# A nanobody against an AraC-family regulator

An aspartate on one of the target's helices offered its carboxylate to the starting nanobody, which hydrogen-bonded to it from both CDR1 and CDR2. The target was an AraC-family transcriptional regulator from Desulfovibrionaceae, possibly just one domain of it. Every structure and outcome here was computed, and none was measured in an assay.

Target sequence: MADRSTEYREIPGLKGVGVVRHAGPPPTTARHAHRSVCVGAVLSGVRAIETPDGRREASAGQVLVIPSGLAHACPDAGESDSVTVSLAPACFETAGLAPCLAPDAPCVIDDPARFGDVLRLADLARGAASHLERQAALLAVMEPLCREGDRSDVDPAEPERIALVRRHLDAACAEDVRLEDLAGLAGCSPCRLNRLFARTVGMPPHEYQVLRRVGLAKACIRGGMGLAESAAEAGFSDQSHMTRCFRKVMGMTPGVFAAGVSAAKKG

Starting nanobody: QVQLVETGGGLVQPGGSLRLSCTASGFTFNLSVWTWYRQAPGKQRELVAVILSGFLIKNYTDSVRGRFTISRDNTKNMVYLQMNSLKPEDTAVYYCNVGSSDSWGQGTQVTVSS

Structure prediction before any mutation:
């Protein structure tokens, strides 16, 4: 019999968000309810719950969603391995979202993109990331669970407000900017800001910030600054964080770039 | 817009081995989570393996556990799938994915037959 293992972590800077890694046989539990919305990505095996309206099962590659306040039991469905994100109701309120999940209806999402969203958010419990990166990952998990739908109507003043946000990011890219600060400049909720910025600029705020930070790091390196110092100057949490972002943007590491800059100056 | 290119497939006999590779190029900021999926004729795409960098987690669907190994090369933005002790049931087109990308490569065909 494989032993059950459980690991719990909180995500830095995201109040009310917990991550549980669960491997092995699930604990068989009596019927209970909790206030958090639980969003579980199943890595292997089957995760099951029983509710008054029936049983729901999620298999590998699927996401099981348990709404806030839903009475359920966890029957023995065999061994499984899953990563679950627990979301306090305040997370939705802070983002300007209202949960649209029926309190009596769990659901199973069979979508690789949503599966990846849950894993990405969970992975941020251990990785270095900016506040905007963490908030963007949180929104990606929450938005499919809310009644907030796309609006087709366009406010003529929105492009001007997004331009203000963009200019603020240009000036403050090295700082730990929070989504609610940008939302305040745009006069809308964090969730709406994230969508409008992406539509108007062509990428979400956190991706735009990374582009600007890599540009700053590049300039620092060209000016002869060491890699660790360049990472700090550009607002990265450490050199490893800079290297990941720099590679994504430039197609090479900061070290390779720095070597090329040095060689050109000596030649 | 992420572009994914899978390579390394082919025709092998039962018990054989193959090593699949996947490269990600283009503009993406989510390279911390890599997955392999496969799709056999007439079946839905299924998860095969996942690697999460932050948790240092590798996980596999039950049918391949112990035979397949996922790994990554951080210096090359590549992920690999080492497939040993191949069975006819492993015949499928194999796809990688990165993060929550909606983009898919063309995949690489693995055929296990006598």
């Amino acid at each position: 019999m494989a032993d059950r293992s459980t690991e719990y972590r909180e995500i830095p800077g995201l109040k009310g968000v917990g991550v549980v890694r669960h491997a092995g046989p699930p604990p068989t539990t009596a019927r209970h309810a909790h206030r958090s919305v639980c969003v579980g990505a199943v890595l292997s095996g089957v995760r099951a719950i029983e509710t008054p309206d029936g049983r729901r099962e999620a298999s590998a590659g699927q996401v099981l969603v348990i709404p806030s306040g839903l009475a359920h039991a966890c029957p023995d469905a065999g061994e499984s391995d899953s990563v679950t994100v627990s979301l306090a109701p305040a997370c939705f309120e802070t983002a300007g979202l209202a949960p649209c999940l029926a309190p009596d209806a769990p659901c199973v999402i069979d979508d690789p993109a949503r599966f990846g969203d849950v894993l990405r958010l969970a992975d941020l419990a251990r990785g270095a990331a900016s506040h905007l990166e963490r908030q963007a990952a949180l929104l990606a998990v929450m938005e499919p669970l809310c009644r907030e739908g796309d609006r087709s109507d366009v406010d003529p003043a929105e492009p001007e407000r997004i331009a203000l946000v963009r200019r603020h990011l240009d000036a403050a890219c090295a700082e730990d900017v929070r989504l609610e600060d940008l939302a305040g400049l745009a006069g809308c909720s964090p969730c709406r800001l994230n969508r409008l910025f992406a539509r108007t600029v062509g990428m979400p705020p956190h991706e735009y910030q990374v582009l600007r930070r890599v540009g700053l790091a590049k300039a620092c390196i060209r000016g002869g600054m060491g890699l660790a110092e360049s990472a700090a100057e550009a607002g990265f949490s450490d050199q490893s964080h800079m290297t990941r972002c720099f590679r994504k943007v430039m197609g090479m590491t900061p070290g390779v770039f720095a070597a090329g800059v040095s060689a050109a100056k000596k030649g | 817009q992420v572009q994914l290119v899978e390579t390394g497939g082919g025709l092998v006999q039962p018990g054989g081995s193959l090593r699949l590779s996947c490269t990600a190029s283009g503009f993406t900021f989510n390279l911390s989570v890599w997955t392999w999926y496969r799709q056999a004729p007439g079946k839905q795409r299924e998860l095969v393996a996942v690697i999460l960098s932050g948790f240092l987690i590798k996980n596999y669907t039950d049918s391949v556990r112990g035979r397949f190994t996922i790994s990554r090369d951080n210096t090359k933005n590549m992920v690999y799938l080492q497939m040993n002790s191949l069975k006819p049931e492993d015949t499928a087109v194999y796809y990688c994915n990165v993060g929550s990308s909606d983009s898919w490569g063309q995949g690489t065909q693995v055929t296990v037959s006598s």

Numbering runs sequentially along each chain. The aspartate was target D123, with L119 and R120 on the same helix. To one side, CDR2 met strand residues L43, S44 and D81 of the target; to the other, CDR1 reached target E207, K248 and V249. Each candidate was made from the running best and compared with it.

## S53I

Predicted affinity for the S53I variant went up. Serine and isoleucine alike only grazed target D123 from this CDR2 position. Elsewhere, the backbone of binder V98 gained a hydrogen bond to target R120, while binder F27 left target L211 and binder N74 lost its bond to target R247. The branched side chain may have adjusted the loop, but its own contacts did not explain the gain. This candidate became the running best.

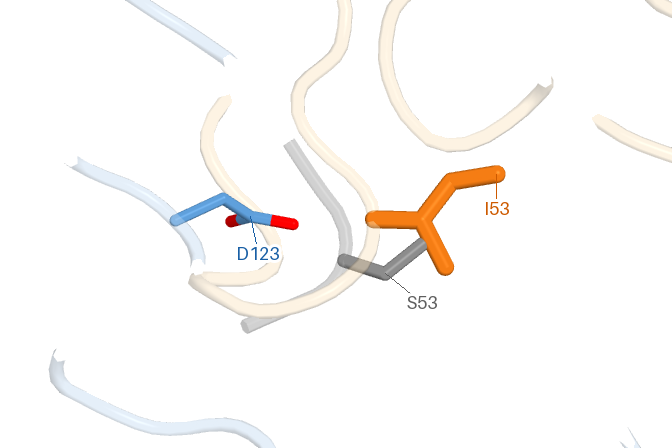
S53I beside target D123, with the old side chain gray, the new one orange and target residues blue. Dashes in these pictures mark polar contacts in a single prediction; a bond that most other predictions lack is treated as absent in the text.

## F55R

Bearing F55R, the nanobody was predicted to bind far less strongly. The CDR2 phenylalanine had rested against target A122, D123 and R126, its backbone bonded to D123. The arginine variant could not be placed reliably, so its contacts were unknown. A positive charge was plausibly unwelcome so near target R126.

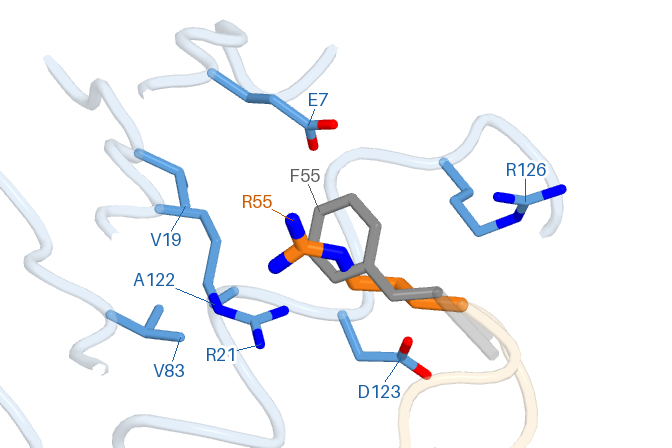
F55R with target residues including R21, A122, D123 and R126.

## F29V

Following F29V, the modelled complex showed essentially unchanged binding. In CDR1, phenylalanine had touched target E207, V210 and V249 and made a backbone hydrogen bond to K248. Valine kept the first two, added target H206 and lost the rest. Binder F27 picked up target E207 and V249, perhaps compensating. The swap was not kept.

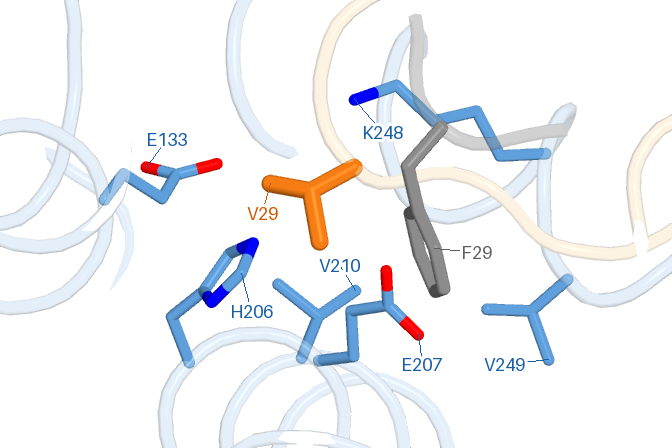
F29V among target H206, E207, V210, K248 and V249.

## V33Y

With V33Y, predicted binding got much worse. This CDR1 valine had nestled against target L119 and R120. Tyrosine kept L119 but traded R120 for G116, and binder V98 lost its bond to R120. The ring was probably too bulky for a position so close to the helix.

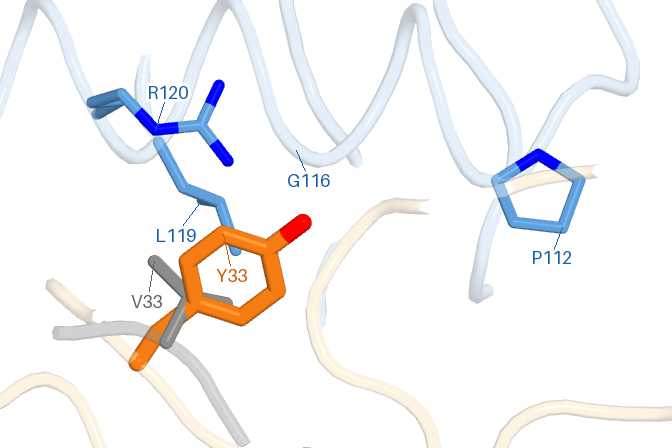
V33Y with target P112, G116, L119 and R120.

## F55Y

F55Y appeared inconsequential for predicted binding. Tyrosine preserved the phenylalanine's contacts, including the backbone bond to target D123, and also reached target R9 and A125. The site evidently had room for a hydroxyl, but the wider footprint brought no clear benefit, and phenylalanine stayed.

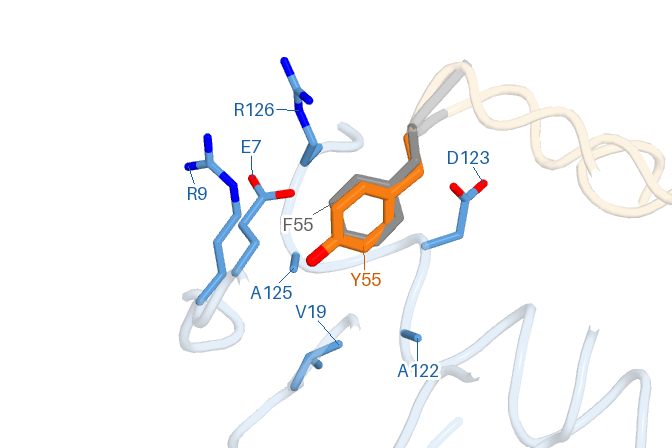
F55Y with target R9, A122, D123, A125 and R126.

## S100D

Computed affinity fell with S100D. Both side chains merely brushed target P112 and A113 from CDR3, so the contacts offered no explanation. One possibility was that the new carboxylate sat poorly near this nonpolar patch and the acidic target D117.

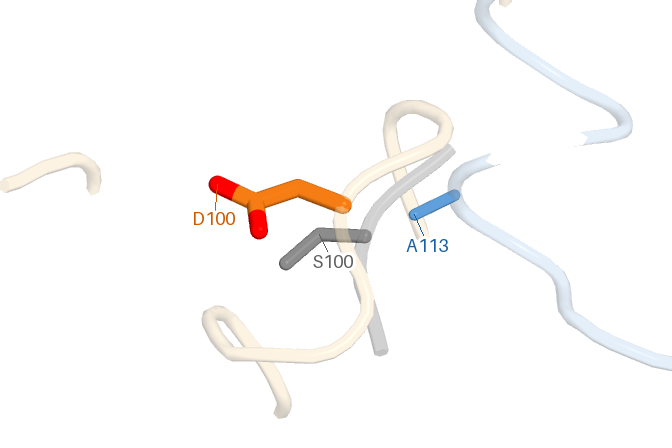
S100D near target A113.

## V50I

Carrying V50I, the nanobody was expected to bind less strongly. The CDR2 valine had leaned on target L43, and isoleucine added F115. Binder F27 and T28 also gained contacts, while V98 lost its bond to target R120. An extra methylene in a snug spot may have nudged the whole binder, a reminder that more contact need not mean a better fit.

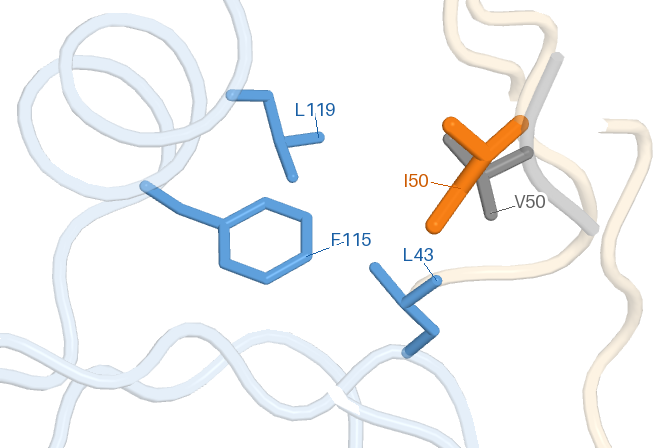
V50I with target L43, F115 and L119.

## G99N

After G99N, modelled binding was about the same. The CDR3 glycine had hydrogen-bonded to target R120 through its backbone; asparagine lay against that arginine instead. Binder V98 also lost its bond to R120, but binder N30 bonded to target E133, and binder S100 settled against target A113 and G116. Gains and losses seemed to cancel, and glycine was retained.

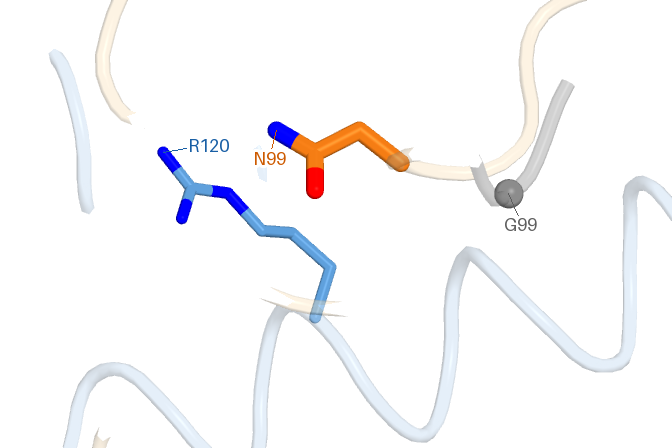
G99N near target R120, with the old binder overlaid on the new pose.

## N97H and V98Y

When N97H and V98Y were made together, predicted binding got worse. In CDR3, histidine pressed against target P112, which asparagine had only skimmed. Tyrosine lost the valine's backbone bond to target R120 and found no lasting partner. The larger side chains may have disturbed the loop, but neither swap was tested alone, so neither could be singled out.

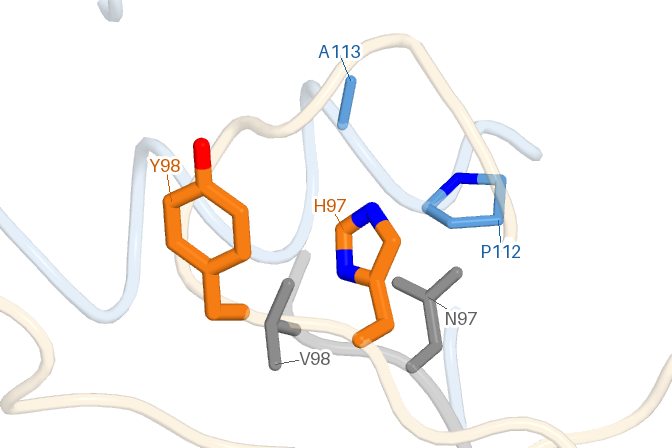
N97H and V98Y near target P112 and A113.

## F27E

F27E appeared detrimental to predicted binding. In the running best, this CDR1 phenylalanine made only glancing contact with target K248 and V249. Glutamate brought a negative charge close to target E207, making repulsion the likely cost. Binder V33 and V98 also lost their contacts with target R120.

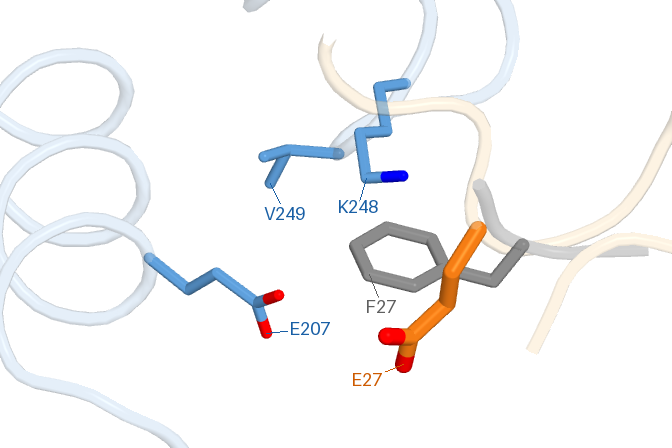
F27E with target E207, K248 and V249.

## G54S

Predicted affinity for the G54S variant stayed about level. Serine kept the CDR2 glycine's backbone bond to target D123, added a side-chain bond to it and touched target R126. Binder V98 meanwhile lost its bond to target R120. A new hydrogen bond often just replaces one to water, which may be why this one gained little. The swap was set aside.

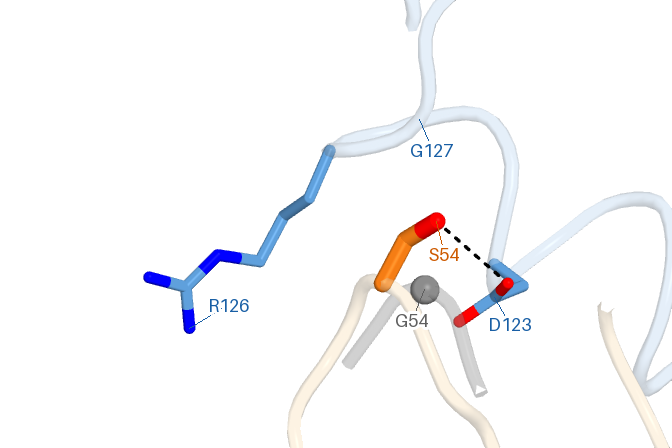
G54S with target D123, R126 and G127.

## N59Q

Bearing N59Q, the nanobody bound with much the same computed strength. The CDR2 asparagine had lain against target L43 and D81, hydrogen-bonding to S44 and D81. Glutamine still touched all of them but bonded only to D81. Either amide seemed to suit these strands, and asparagine stayed.

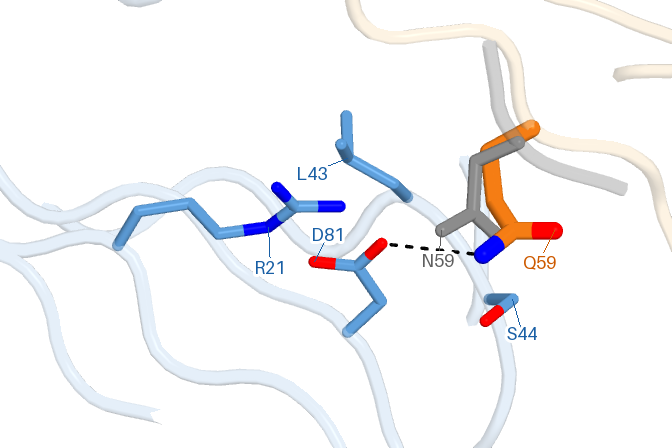
N59Q with target R21, L43, S44 and D81.

## F27M

Following F27M, the complex showed no real change in predicted binding. Methionine skimmed target K248 and V249 just as phenylalanine had. Set beside F27E, this suggested that the position could do without a ring provided it stayed nonpolar. The running best was unchanged.

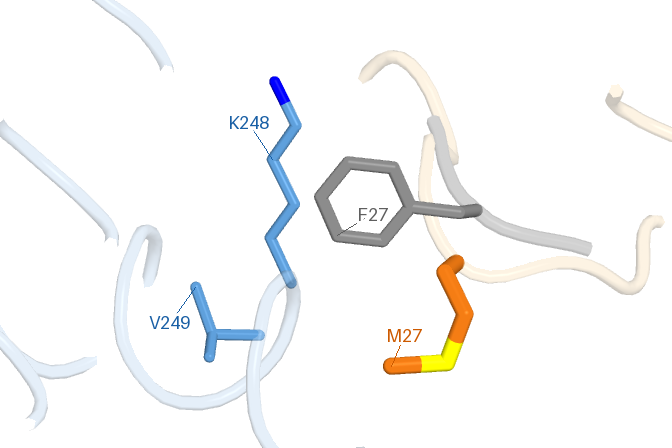
F27M near target K248 and V249.

## S32K

As for S32K, modelled binding got far worse. The CDR1 serine had lightly touched target R120 and D123. Lysine formed no salt bridge with D123, stretching instead to target L124 and bonding to the backbone of A128. Binder N77 gained a bond to target K248. The long, charged side chain probably fitted poorly beside the helix and its R120.

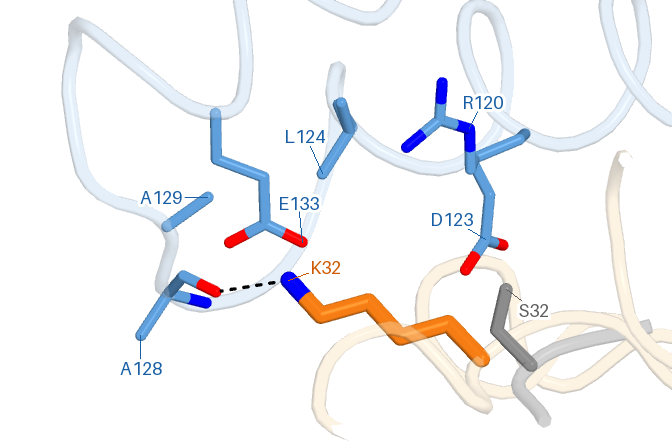
S32K with target R120, D123, L124 and A128.

## F29S and F55L

Together, F29S and F55L appeared beneficial to predicted binding. Serine gave up the phenylalanine's contacts with target V210, K248 and V249, but stayed against E207, bonded to it through the backbone and gained a hydrogen bond to target R120. Leucine at binder position 55 preserved the contacts with target A122, D123 and R126, backbone bond included.

Binder F27 now lay against target E207 and L211, and binder V33 against target D123, although V98 lost its bond to target R120. The serine's polar links offered a plausible reason for the gain, but neither swap was isolated. Both were carried into the new running best.

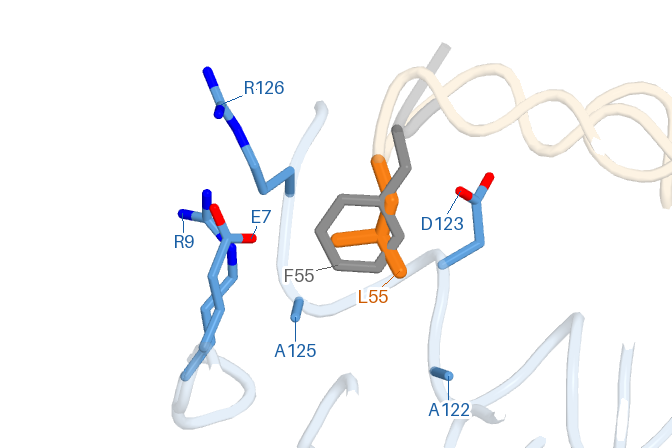
F55L with target residues including A122, D123 and R126.

## L31P

Expected affinity held roughly steady with L31P. The CDR1 leucine had rested on target K248, which proline hardly reached. Binder T28 and N30 found target V249 and R244, respectively, while N30 left target R120 and binder F27 left target E207 and L211. The loop seemed to exchange one set of contacts for another, and leucine was kept.

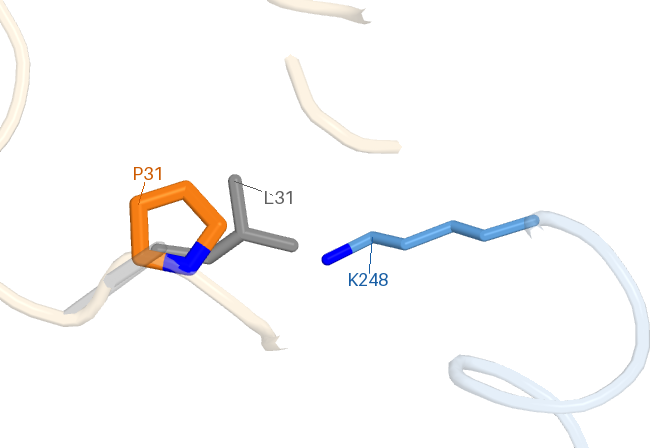
L31P beside target K248.

## K58I

Carrying K58I, the nanobody was predicted to bind about as strongly as before. Neither lysine nor isoleucine made lasting contact with the target from this CDR2 position, which probably explained why losing the charge mattered so little. The swap was not adopted.

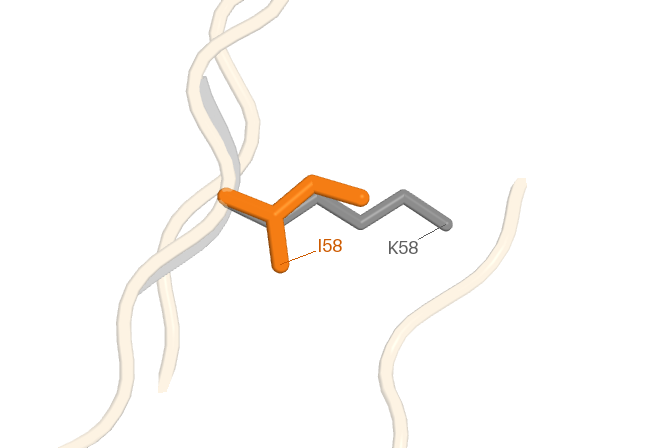
K58I, with no target residue close enough to be drawn.

## The resulting design

The best design overall carried S53I, F29S and F55L. Its predicted binding was far better than that of the starting nanobody, and its interface was modelled with confidence.

Final sequence: QVQLVETGGGLVQPGGSLRLSCTASGFTSNLSVWTWYRQAPGKQRELVAVILIGLLIKNYTDSVRGRFTISRDNTKNMVYLQMNSLKPEDTAVYYCNVGSSDSWGQGTQVTVSS

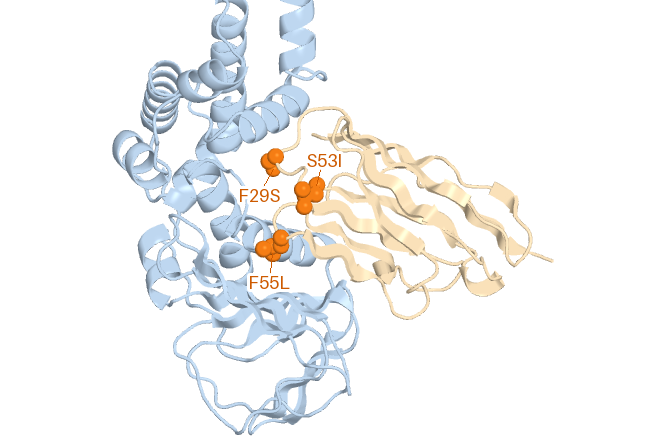
The whole final complex, with the target pale blue, the binder pale orange and the side chains that differ from the start as orange spheres.

## What this target wants from a binder

The predictions favored a close fit along the target helix bearing L119, R120 and D123. Binder S32 and the backbones of G54 and L55 hydrogen-bonded to D123, while binder V33 and L52 covered L119. Compact side chains suited binder positions 32 and 33. Position 55 accepted phenylalanine, tyrosine or, in a paired swap, leucine. Isoleucine was preferred to serine at 53, for reasons that remained unclear.

On the flanks, the models favored valine at binder position 50 against target L43, an amide at 59 facing target D81, and a nonpolar residue at 27. Serine at 29 linked target R120 and E207, though its separate contribution was unknown. Framework residues Y37, L47 and W104 of the binder covered the target patch around P112 and F115.

The predictions disfavored arginine at binder position 55, lysine at 32, glutamate at 27 and aspartate at 100, as well as extra bulk at 33, at 50, or at 97 and 98 together. Added contacts alone were a poor guide: the predictions favored side chains that fitted the available space and suited the nearby charges.